Side-chain edits in a nanobody against an Ig-like domain

This site poses a problem of mixed chemistry. Its strands place leucines and valines beside charged and polar side chains, and its loops add further charges. A binder has to cover the nonpolar surface without leaving nearby polar groups buried and unpaired. The target is an Ig-like domain-containing protein from Osteoglossocephalai, and the sequence may represent one domain of it.

Target: MTVEWLRPDLTQANRLVHLYEGHKDRNEAQIKSYRGRTGLFKEELQKGNTSLKLSAVQPSDEGDYKCLIQSDGDVWVI

Starting nanobody: QVQLVESGGGLVQPGRSLRLSCAASGYTISYESVAWYRQAPGKQRELVASIFILDSPGYADSVKGRFTISRDNGKNTVYLQMNSLKPEDTAVYYCNVLLNNYWGQGTQVTVSS

Co-folded model of the target and the binder:
């Protein structure tokens, strides 16, 4: 299961807010301003809840968010 | 102006290989999650393969072990390597940028003796 949270409203090439892949967070390509401030509710993932946890909220965090999910040969956009 | 152009399709015999390309222009594909879909005549479009950020791949069960998705950021292109082709793989293949729902025009793959 892979979960990508993205900011489609940003005009820059890198719009990655949070990446979960291989049963762990993989945030080496994350937008720098989100570093250390994002997570998922890991116990909720098996229930299908991919909600983004965002701490130390900044004004620049306001915007449009989308979630892409890759699981079992399928893809979802939420 | 954003364009996705698929290429590499053709008519091949069963058991042969093809490599499809999805070249992006007006858009940088390196930070994108991209998928290949296919649609056979009279059937619904189906997901074949996907590549997420950090080159994390996913495959439909029907192609797993035979198809490989990859990305070359230097060429702004996503590839689908299709090995051990079967008549059931005959379809128009489309690439899609998932976040913005950009689609290419499709490339025809026909597997027939």
């Amino acid at each position: 299961m892979t979960v990508e949270w993205l900011r489609p409203d940003l005009t820059q090439a890198n719009r990655l807010v949070h990446l979960y892949e291989g049963h762990k967070d993989r945030n080496e390509a994350q937008i720098k301003s989100y570093r250390g401030r994002t997570g998922l509710f890991k116990e909720e993932l098996q229930k299908g809840n991919t909600s983004l946890k965002l701490s130390a909220v900044q004004p620049s965090d306001e915007g449009d968010y989308k979630c892409l999910i890759q699981s079992d040969g399928d893809v979802w956009v939420i | 102006q954003v364009q996705l152009v698929e290429s590499g399709g053709g008519l091949v015999q069963p058991g042969r290989s093809l490599r499809l390309s999805c070249a992006a222009s007006g858009y940088t594909i390196s930070y994108e999650s991209v998928a290949w879909y296919r649609q056979a005549p009279g059937k619904q479009r189906e997901l074949v393969a996907s590549i997420f950020i950090l080159d994390s791949p996913g495959y439909a069960d029907s192609v797993k072990g035979r198809f490989t998705i990859s990305r070359d950021n230097g060429k702004n292109t996503v590839y689908l390597q299709m090995n051990s082709l079967k008549p059931e793989d005959t379809a128009v293949y489309y690439c899609n940028v998932l976040l913005n729902n950009y689609w290419g025009q499709g490339t025809q793959v026909t597997v027939s003796s």

All structures are computer models, and effects on binding are predicted from them rather than measured. Residues are numbered sequentially along each chain, not by an antibody scheme. Edits are always in the binder, and each mutant is made from and compared with the best design so far.

In the starting model, CDR2 lies across the target's strands, with binder F52 against target T2, E4, L68, I69, Q70 and V75. CDR1 reaches target E4 and the stretch from A13 to R15. CDR3 and framework L47 cover a neighboring surface that includes target L6, P8, L68 and V75.

(1) Y31Q+F52L is expected to hurt binding, and is not kept. In CDR1, Y31 rests on target A13 and N14, whereas glutamine only grazes A13. In CDR2, leucine at 52 retains target T2, E4 and Q70 but loses L68, I69 and V75. Reduced nonpolar coverage is a plausible cause, though this pair alone cannot assign it to either edit.

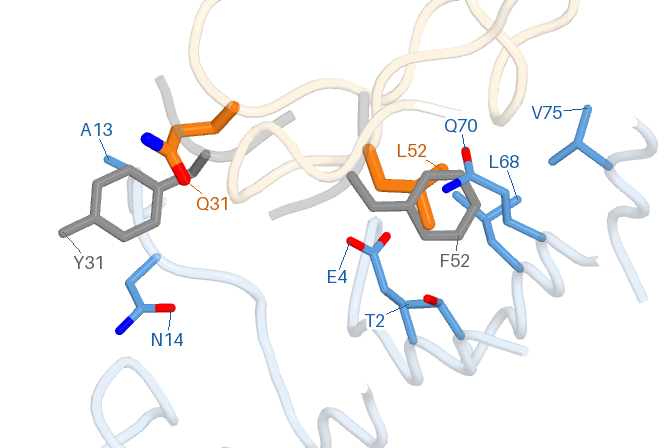
Y31Q+F52L near target T2, E4, A13, N14, L68, Q70 and V75, with old side chains in gray, new ones in orange and target residues in blue. Here and below, any dashes link polar atoms that lie close in one sampled model; some don't hold up in repeat predictions, and the text doesn't count them.

(2) Y31L is expected to make little difference, and the starting design stays. Leucine keeps the contact with target A13 and gives up N14. The tyrosine's ring and hydroxyl therefore appear to contribute little that an aliphatic side chain cannot.

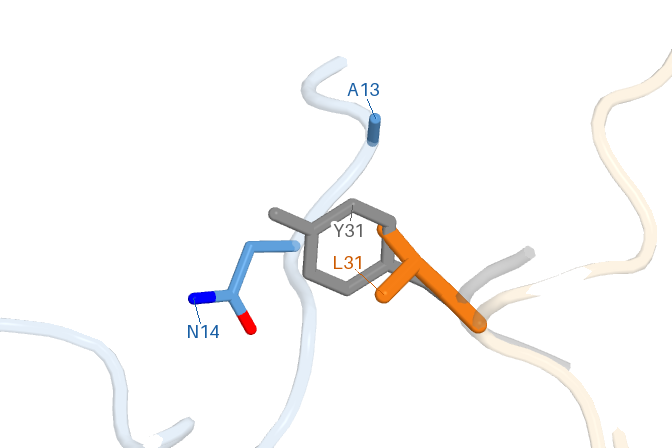
Y31L beside target A13 and N14.

(3) With E32K+G58M, the expected effect is to hurt binding severely, and the pair is dropped. CDR1 residue E32 forms a salt bridge with target R15, while G58 in CDR2 only skims target Q70. The mutant cannot be placed reliably on the target. Lysine could repel the arginine, or methionine could crowd the space left by glycine.

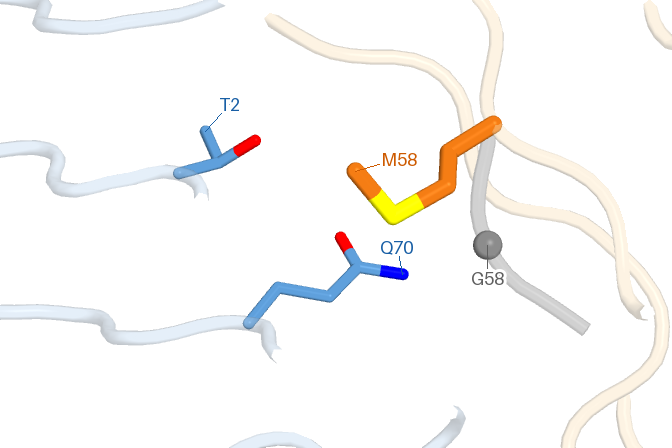
G58M with target T2 and Q70.

(4) I51W+L98W is expected to hurt greatly and is discarded. I51 in CDR2 has only marginal contact with target Q70, but L98 in CDR3 sits against target L68 and V75. No dependable binding geometry emerges after the change. Tryptophan may be too bulky for that nonpolar patch, or may disturb the nanobody's own packing at 51.

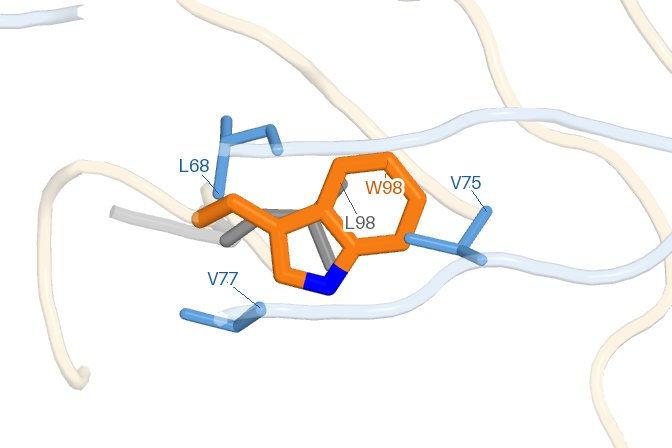
L98W, laid onto the earlier design's pose, with target L68, V75 and V77.

(5) G58L+Y59W is also expected to hurt badly, so neither edit is retained. The original CDR2 residues lie at the margin, G58 near target Q70 and Y59 near target G73, and the mutant's placement is uncertain. Such light contacts explain little, although both pairs that put a large nonpolar side chain at 58 fare poorly.

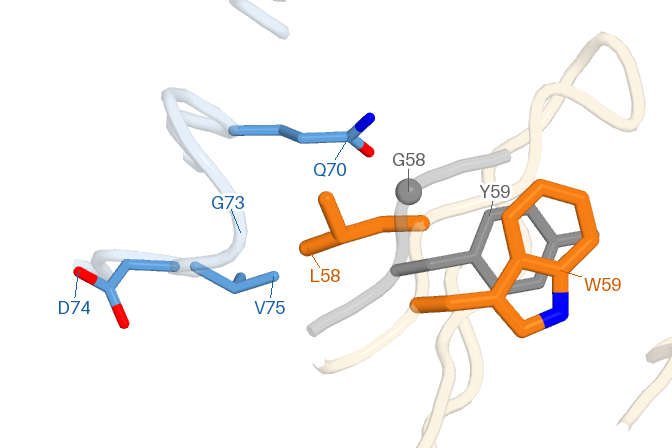
G58L+Y59W beside target Q70, G73, D74 and V75.

(6) For I53Q+L54P, the change is expected to hurt substantially, and it is set aside. In CDR2, I53 hydrogen-bonds through its backbone to target E4 and lies against E4 and L16, while L54 meets target L19 and E28. The mutant has no well-defined position. Glutamine brings a polar amide to a leucine surface and proline restricts the loop backbone, so either could be responsible.

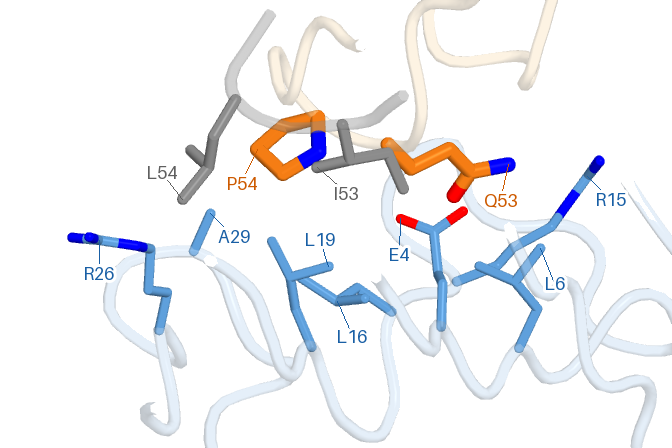
I53Q+L54P with target E4, L6, R15, L16, L19, R26 and A29.

(7) F52L alone is expected to hurt, and phenylalanine stays. The contacts with target L68, I69 and V75 again disappear. New hydrogen bonds from binder S56 to target E21 and from the P57 backbone to target Q70 evidently do not compensate. Leucine seems too small to span this surface, which could account for mutant 1 without any contribution from Y31Q.

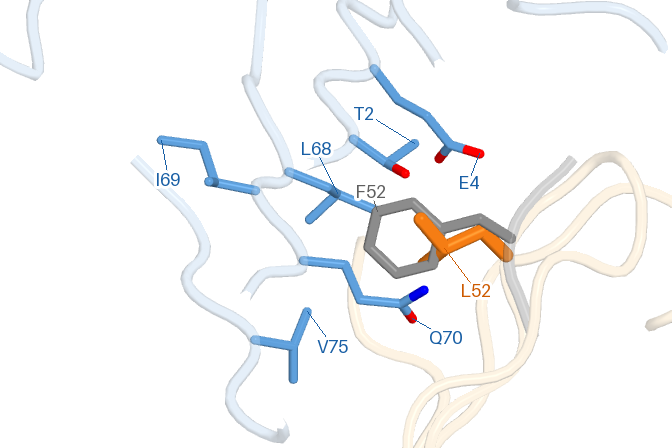
F52L against target T2, E4, L68, I69, Q70 and V75.

(8) P57T+G58N is expected to help, and becomes the best design so far. Threonine at 57, like proline, only brushes target Q70. Asparagine at 58 goes well beyond glycine, lying against target Q70 and G73 and hydrogen-bonding to the backbone of D72, G73 and D74. A compact amide suits the exposed peptide groups of such a turn. The contacts point to N58, but replacing proline may also matter. The gain comes despite binder F52 losing target V75 and binder N100 losing its hydrogen bond to target R15.

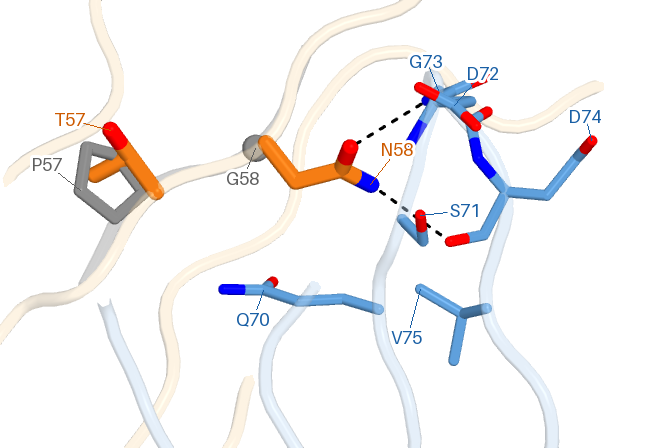
P57T+G58N beside the target segment from Q70 to V75.

(9) Y31N+F52W is expected to hurt markedly and is not carried forward. It replaces the tyrosine on target A13 and N14 and the phenylalanine on target T2, E4 and L68 to Q70, leaving no trustworthy model of the complex. Since position 31 tolerates leucine, an oversized ring at 52 is the likelier cause, but asparagine at 31 is not tested alone.

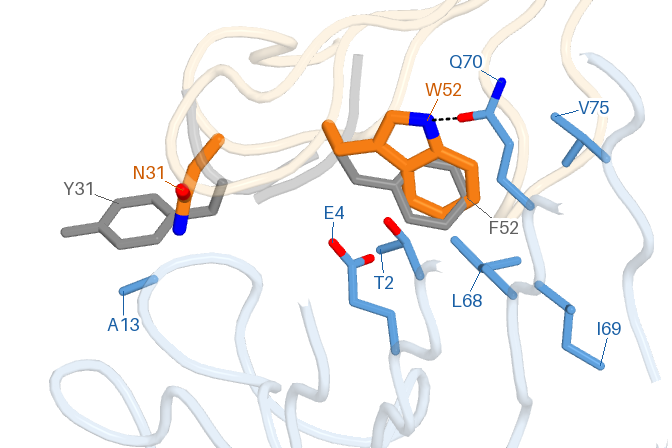
Y31N+F52W with target T2, E4, A13, L68, I69, Q70 and V75.

(10) The pair Y59Q+L99W is expected to hurt heavily and is dropped. Y59 makes little contact with target G73, whereas L99 in CDR3 nestles against target L6, P8 and K66. How the mutant would sit is unresolved. An indole may not fit where leucine does, although losing the aromatic ring at 59 could also contribute.

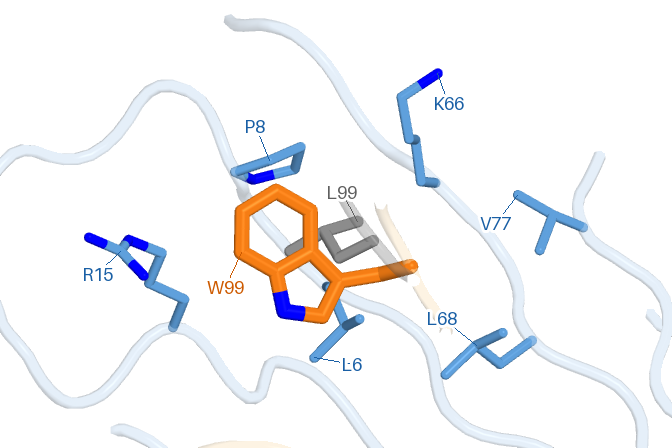
L99W among target L6, P8, R15, K66, L68 and V77.

(11) I53N+L99Y is expected to hurt a great deal, leaving the best design so far unchanged. It removes the aliphatic side chains facing target E4 and L16 and target L6, P8 and K66, and no reliable complex results. The outcome echoes the earlier pairs with an amide at 53 or an aromatic ring at 99, without separating those explanations.

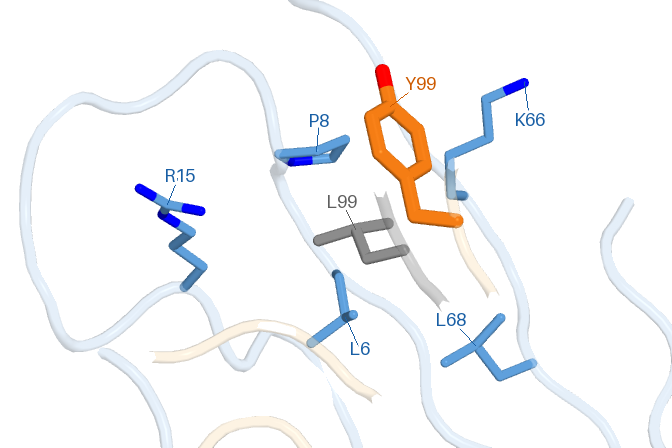
I53N+L99Y, showing L99Y with target L6, P8, R15, K66 and L68.

(12) Y27N+E32H is expected to hurt sharply and is discarded. Both CDR1 residues engage target R15, Y27 by a hydrogen bond and E32 by a salt bridge. The mutant's orientation is uncertain. Asparagine is much shorter than tyrosine and histidine lacks the negative charge, so the arginine may lose both partners together.

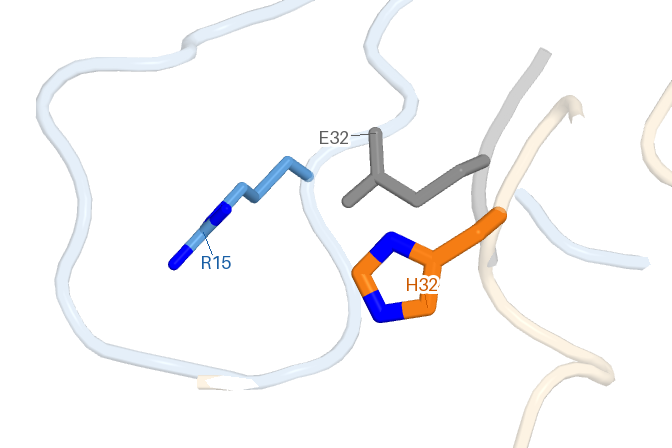
E32H beside target R15.

(13) The single edit I53L is expected to help and is carried forward. Leucine preserves the backbone hydrogen bond to target E4 and the packing against E4 and L16, and it also reaches L19. Moving the branch one carbon outward probably gives a better fit to these target leucines. Nearby, binder L54 exchanges target E28 for R26, while binder Y31 comes away from target A13 and N14.

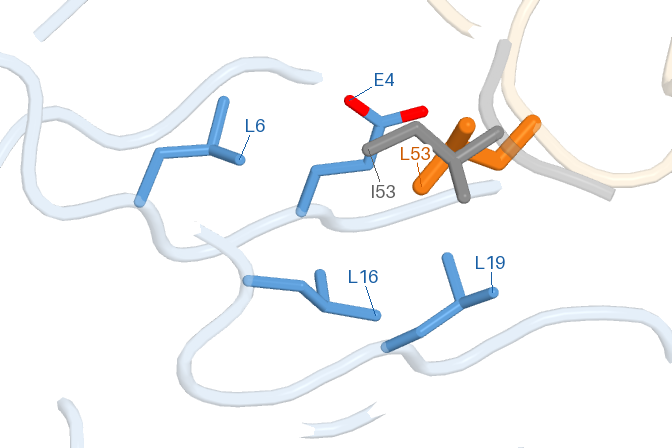
I53L with target E4, L6, L16 and L19.

(14) On its own, S33D is expected to hurt severely, so serine is retained. This CDR1 residue hydrogen-bonds to target E4, and with aspartate the nanobody finds no convincing position. The likely reason is repulsion between neighboring carboxylates, together with the cost of partly burying them.

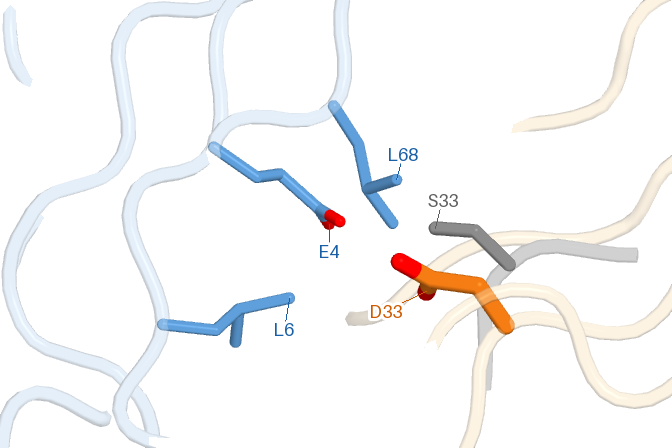
S33D near target E4, L6 and L68.

(15) F52Q is expected to hurt greatly and is not kept. The ring that covers target T2, E4, L68, I69 and Q70 gives way to a flexible polar chain, and the complex can no longer be modelled with confidence. Together with the milder loss for leucine, this suggests that the position needs both nonpolar character and a broad face.

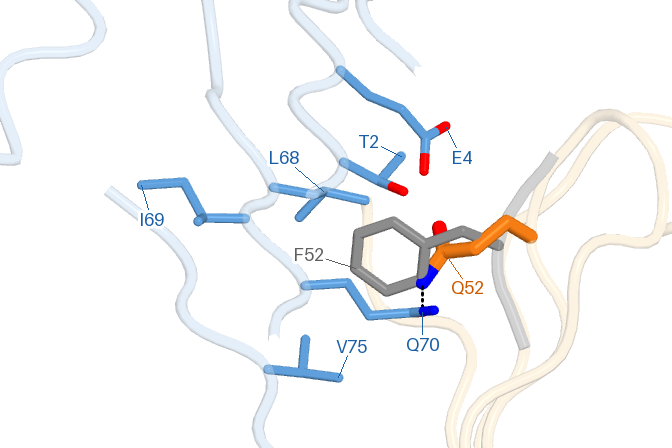
F52Q with target T2, E4, L68, I69, Q70 and V75.

(16) Combined, S33D+Y59F is expected to hurt badly and is set aside. Aspartate again replaces the serine bonded to target E4, and the placement is again unreliable. S33D alone has a similar effect, so nothing can be concluded about removing the hydroxyl from Y59, which lies near target G73.

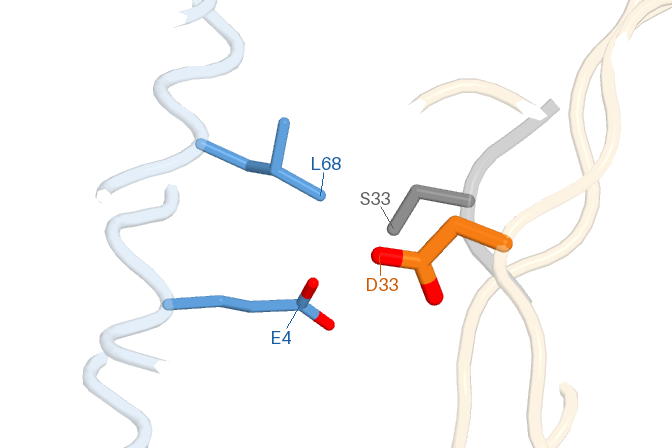
S33D with target E4 and L68.

(17) For Y27M+N58S, the change is expected to hurt substantially, and both edits are dropped. No credible binding geometry is found. Methionine cannot reproduce the tyrosine's hydrogen bond to target R15, and serine may be too short to replace the asparagine's bonds to the target backbone from D72 to D74. Either loss, or both, could matter.

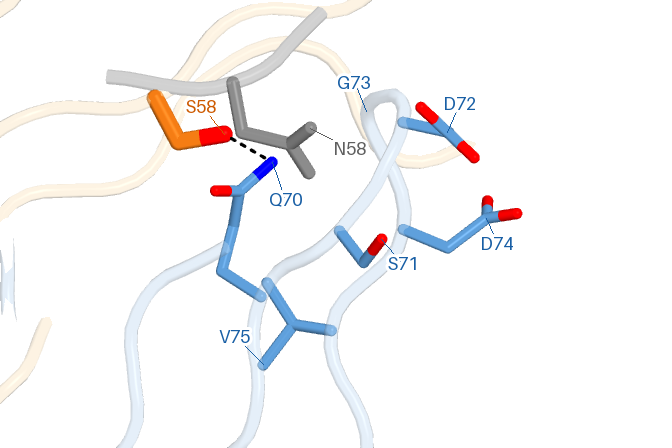
N58S beside target Q70, S71, D72, G73, D74 and V75.

(18) S33A+N100F is expected to help, giving a new best design so far. Alanine gives up the hydrogen bond to target E4 and only lightly touches E4 and L68. In CDR3, N100 has no persistent contact by this stage, whereas phenylalanine rests on target P8 and R15. Aromatic rings generally pack well on proline and arginine, which may explain the gain, though neither edit is tested alone. Binder S56 gains target T2, and the salt bridge from binder E32 to target R15 is lost. Neither that bridge nor the serine's hydrogen bond appears essential in this setting.

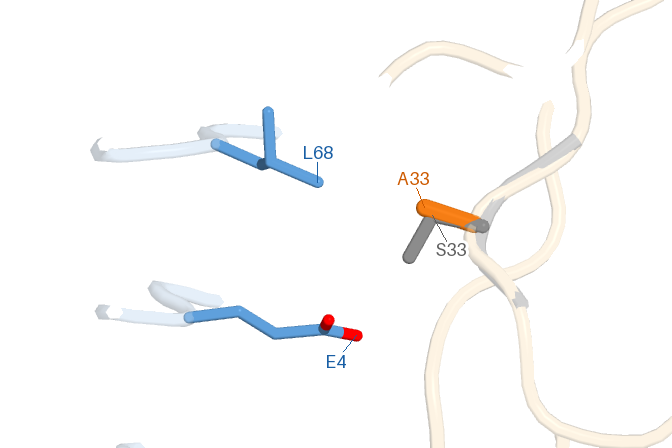
S33A near target E4 and L68.

(19) S50L+F100R is expected to hurt heavily and is not adopted. S50 in CDR2 hydrogen-bonds to target Q70, and F100 covers target P8 and R15. The mutant has no reliable placement. Leucine cannot make the serine's bond and needs more room, while arginine would bring a positive charge up to target R15, so both edits are plausible causes.

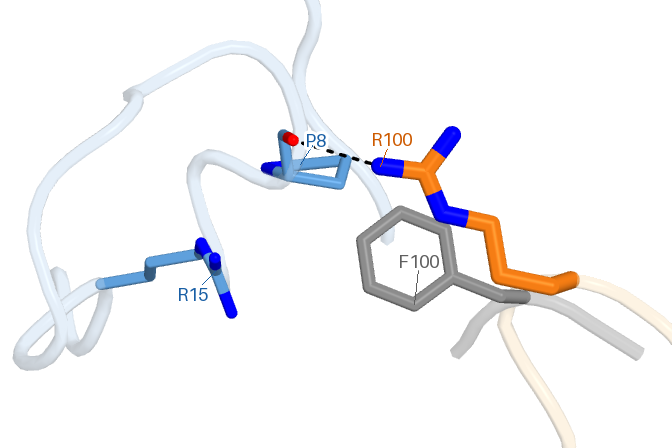
F100R beside target P8 and R15.

The best design overall is mutant 18, which carries S33A+I53L+P57T+G58N+N100F. It is predicted to bind far better than the starting nanobody, and its interface is modelled with confidence.

Final design: QVQLVESGGGLVQPGRSLRLSCAASGYTISYEAVAWYRQAPGKQRELVASIFLLDSTNYADSVKGRFTISRDNGKNTVYLQMNSLKPEDTAVYYCNVLLFNYWGQGTQVTVSS

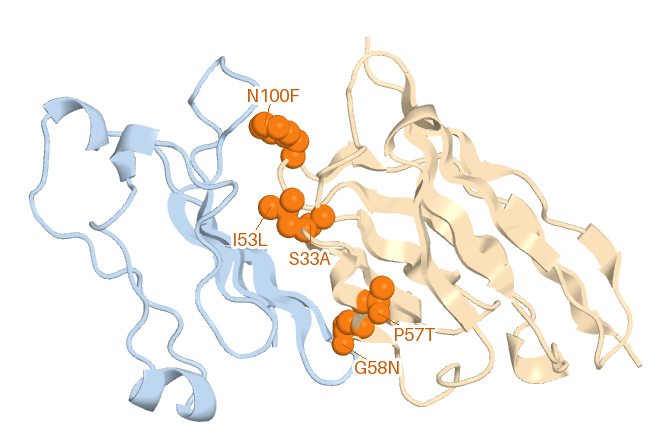
The final complex, with the target in pale blue, the binder in pale orange and the side chains that differ from the start as orange spheres.

The predictions favor an interface carried by CDR2 and CDR3, with closely fitted nonpolar side chains. They prefer phenylalanine at binder position 52, across target T2, E4 and L68 to Q70, and leucine at 53, against target L16 and L19, with its backbone bonded to E4. The favored design also keeps L54 on target L19 and R26, L47 on D74 and V75, L98 on L68, V75 and V77, and L99 on L6, P8 and K66. An aromatic ring at 100 covers target P8 and R15.

Small polar side chains complete the modelled interface. Binder S50 bonds to target Q70, S56 to target T2 and Q70, and N58 to the backbone of the target's D72 to D74 turn. Position 33 accepts a small neutral residue, and position 31 seems less demanding.

The clearest things to avoid, according to the predictions, are aspartate at 33, next to target E4, and leucine or glutamine at 52. Evidence from paired edits alone also cautions against positive charge facing target R15, amides at 53, large nonpolar residues at 58 and bulkier side chains at 50, 52, 98 and 99.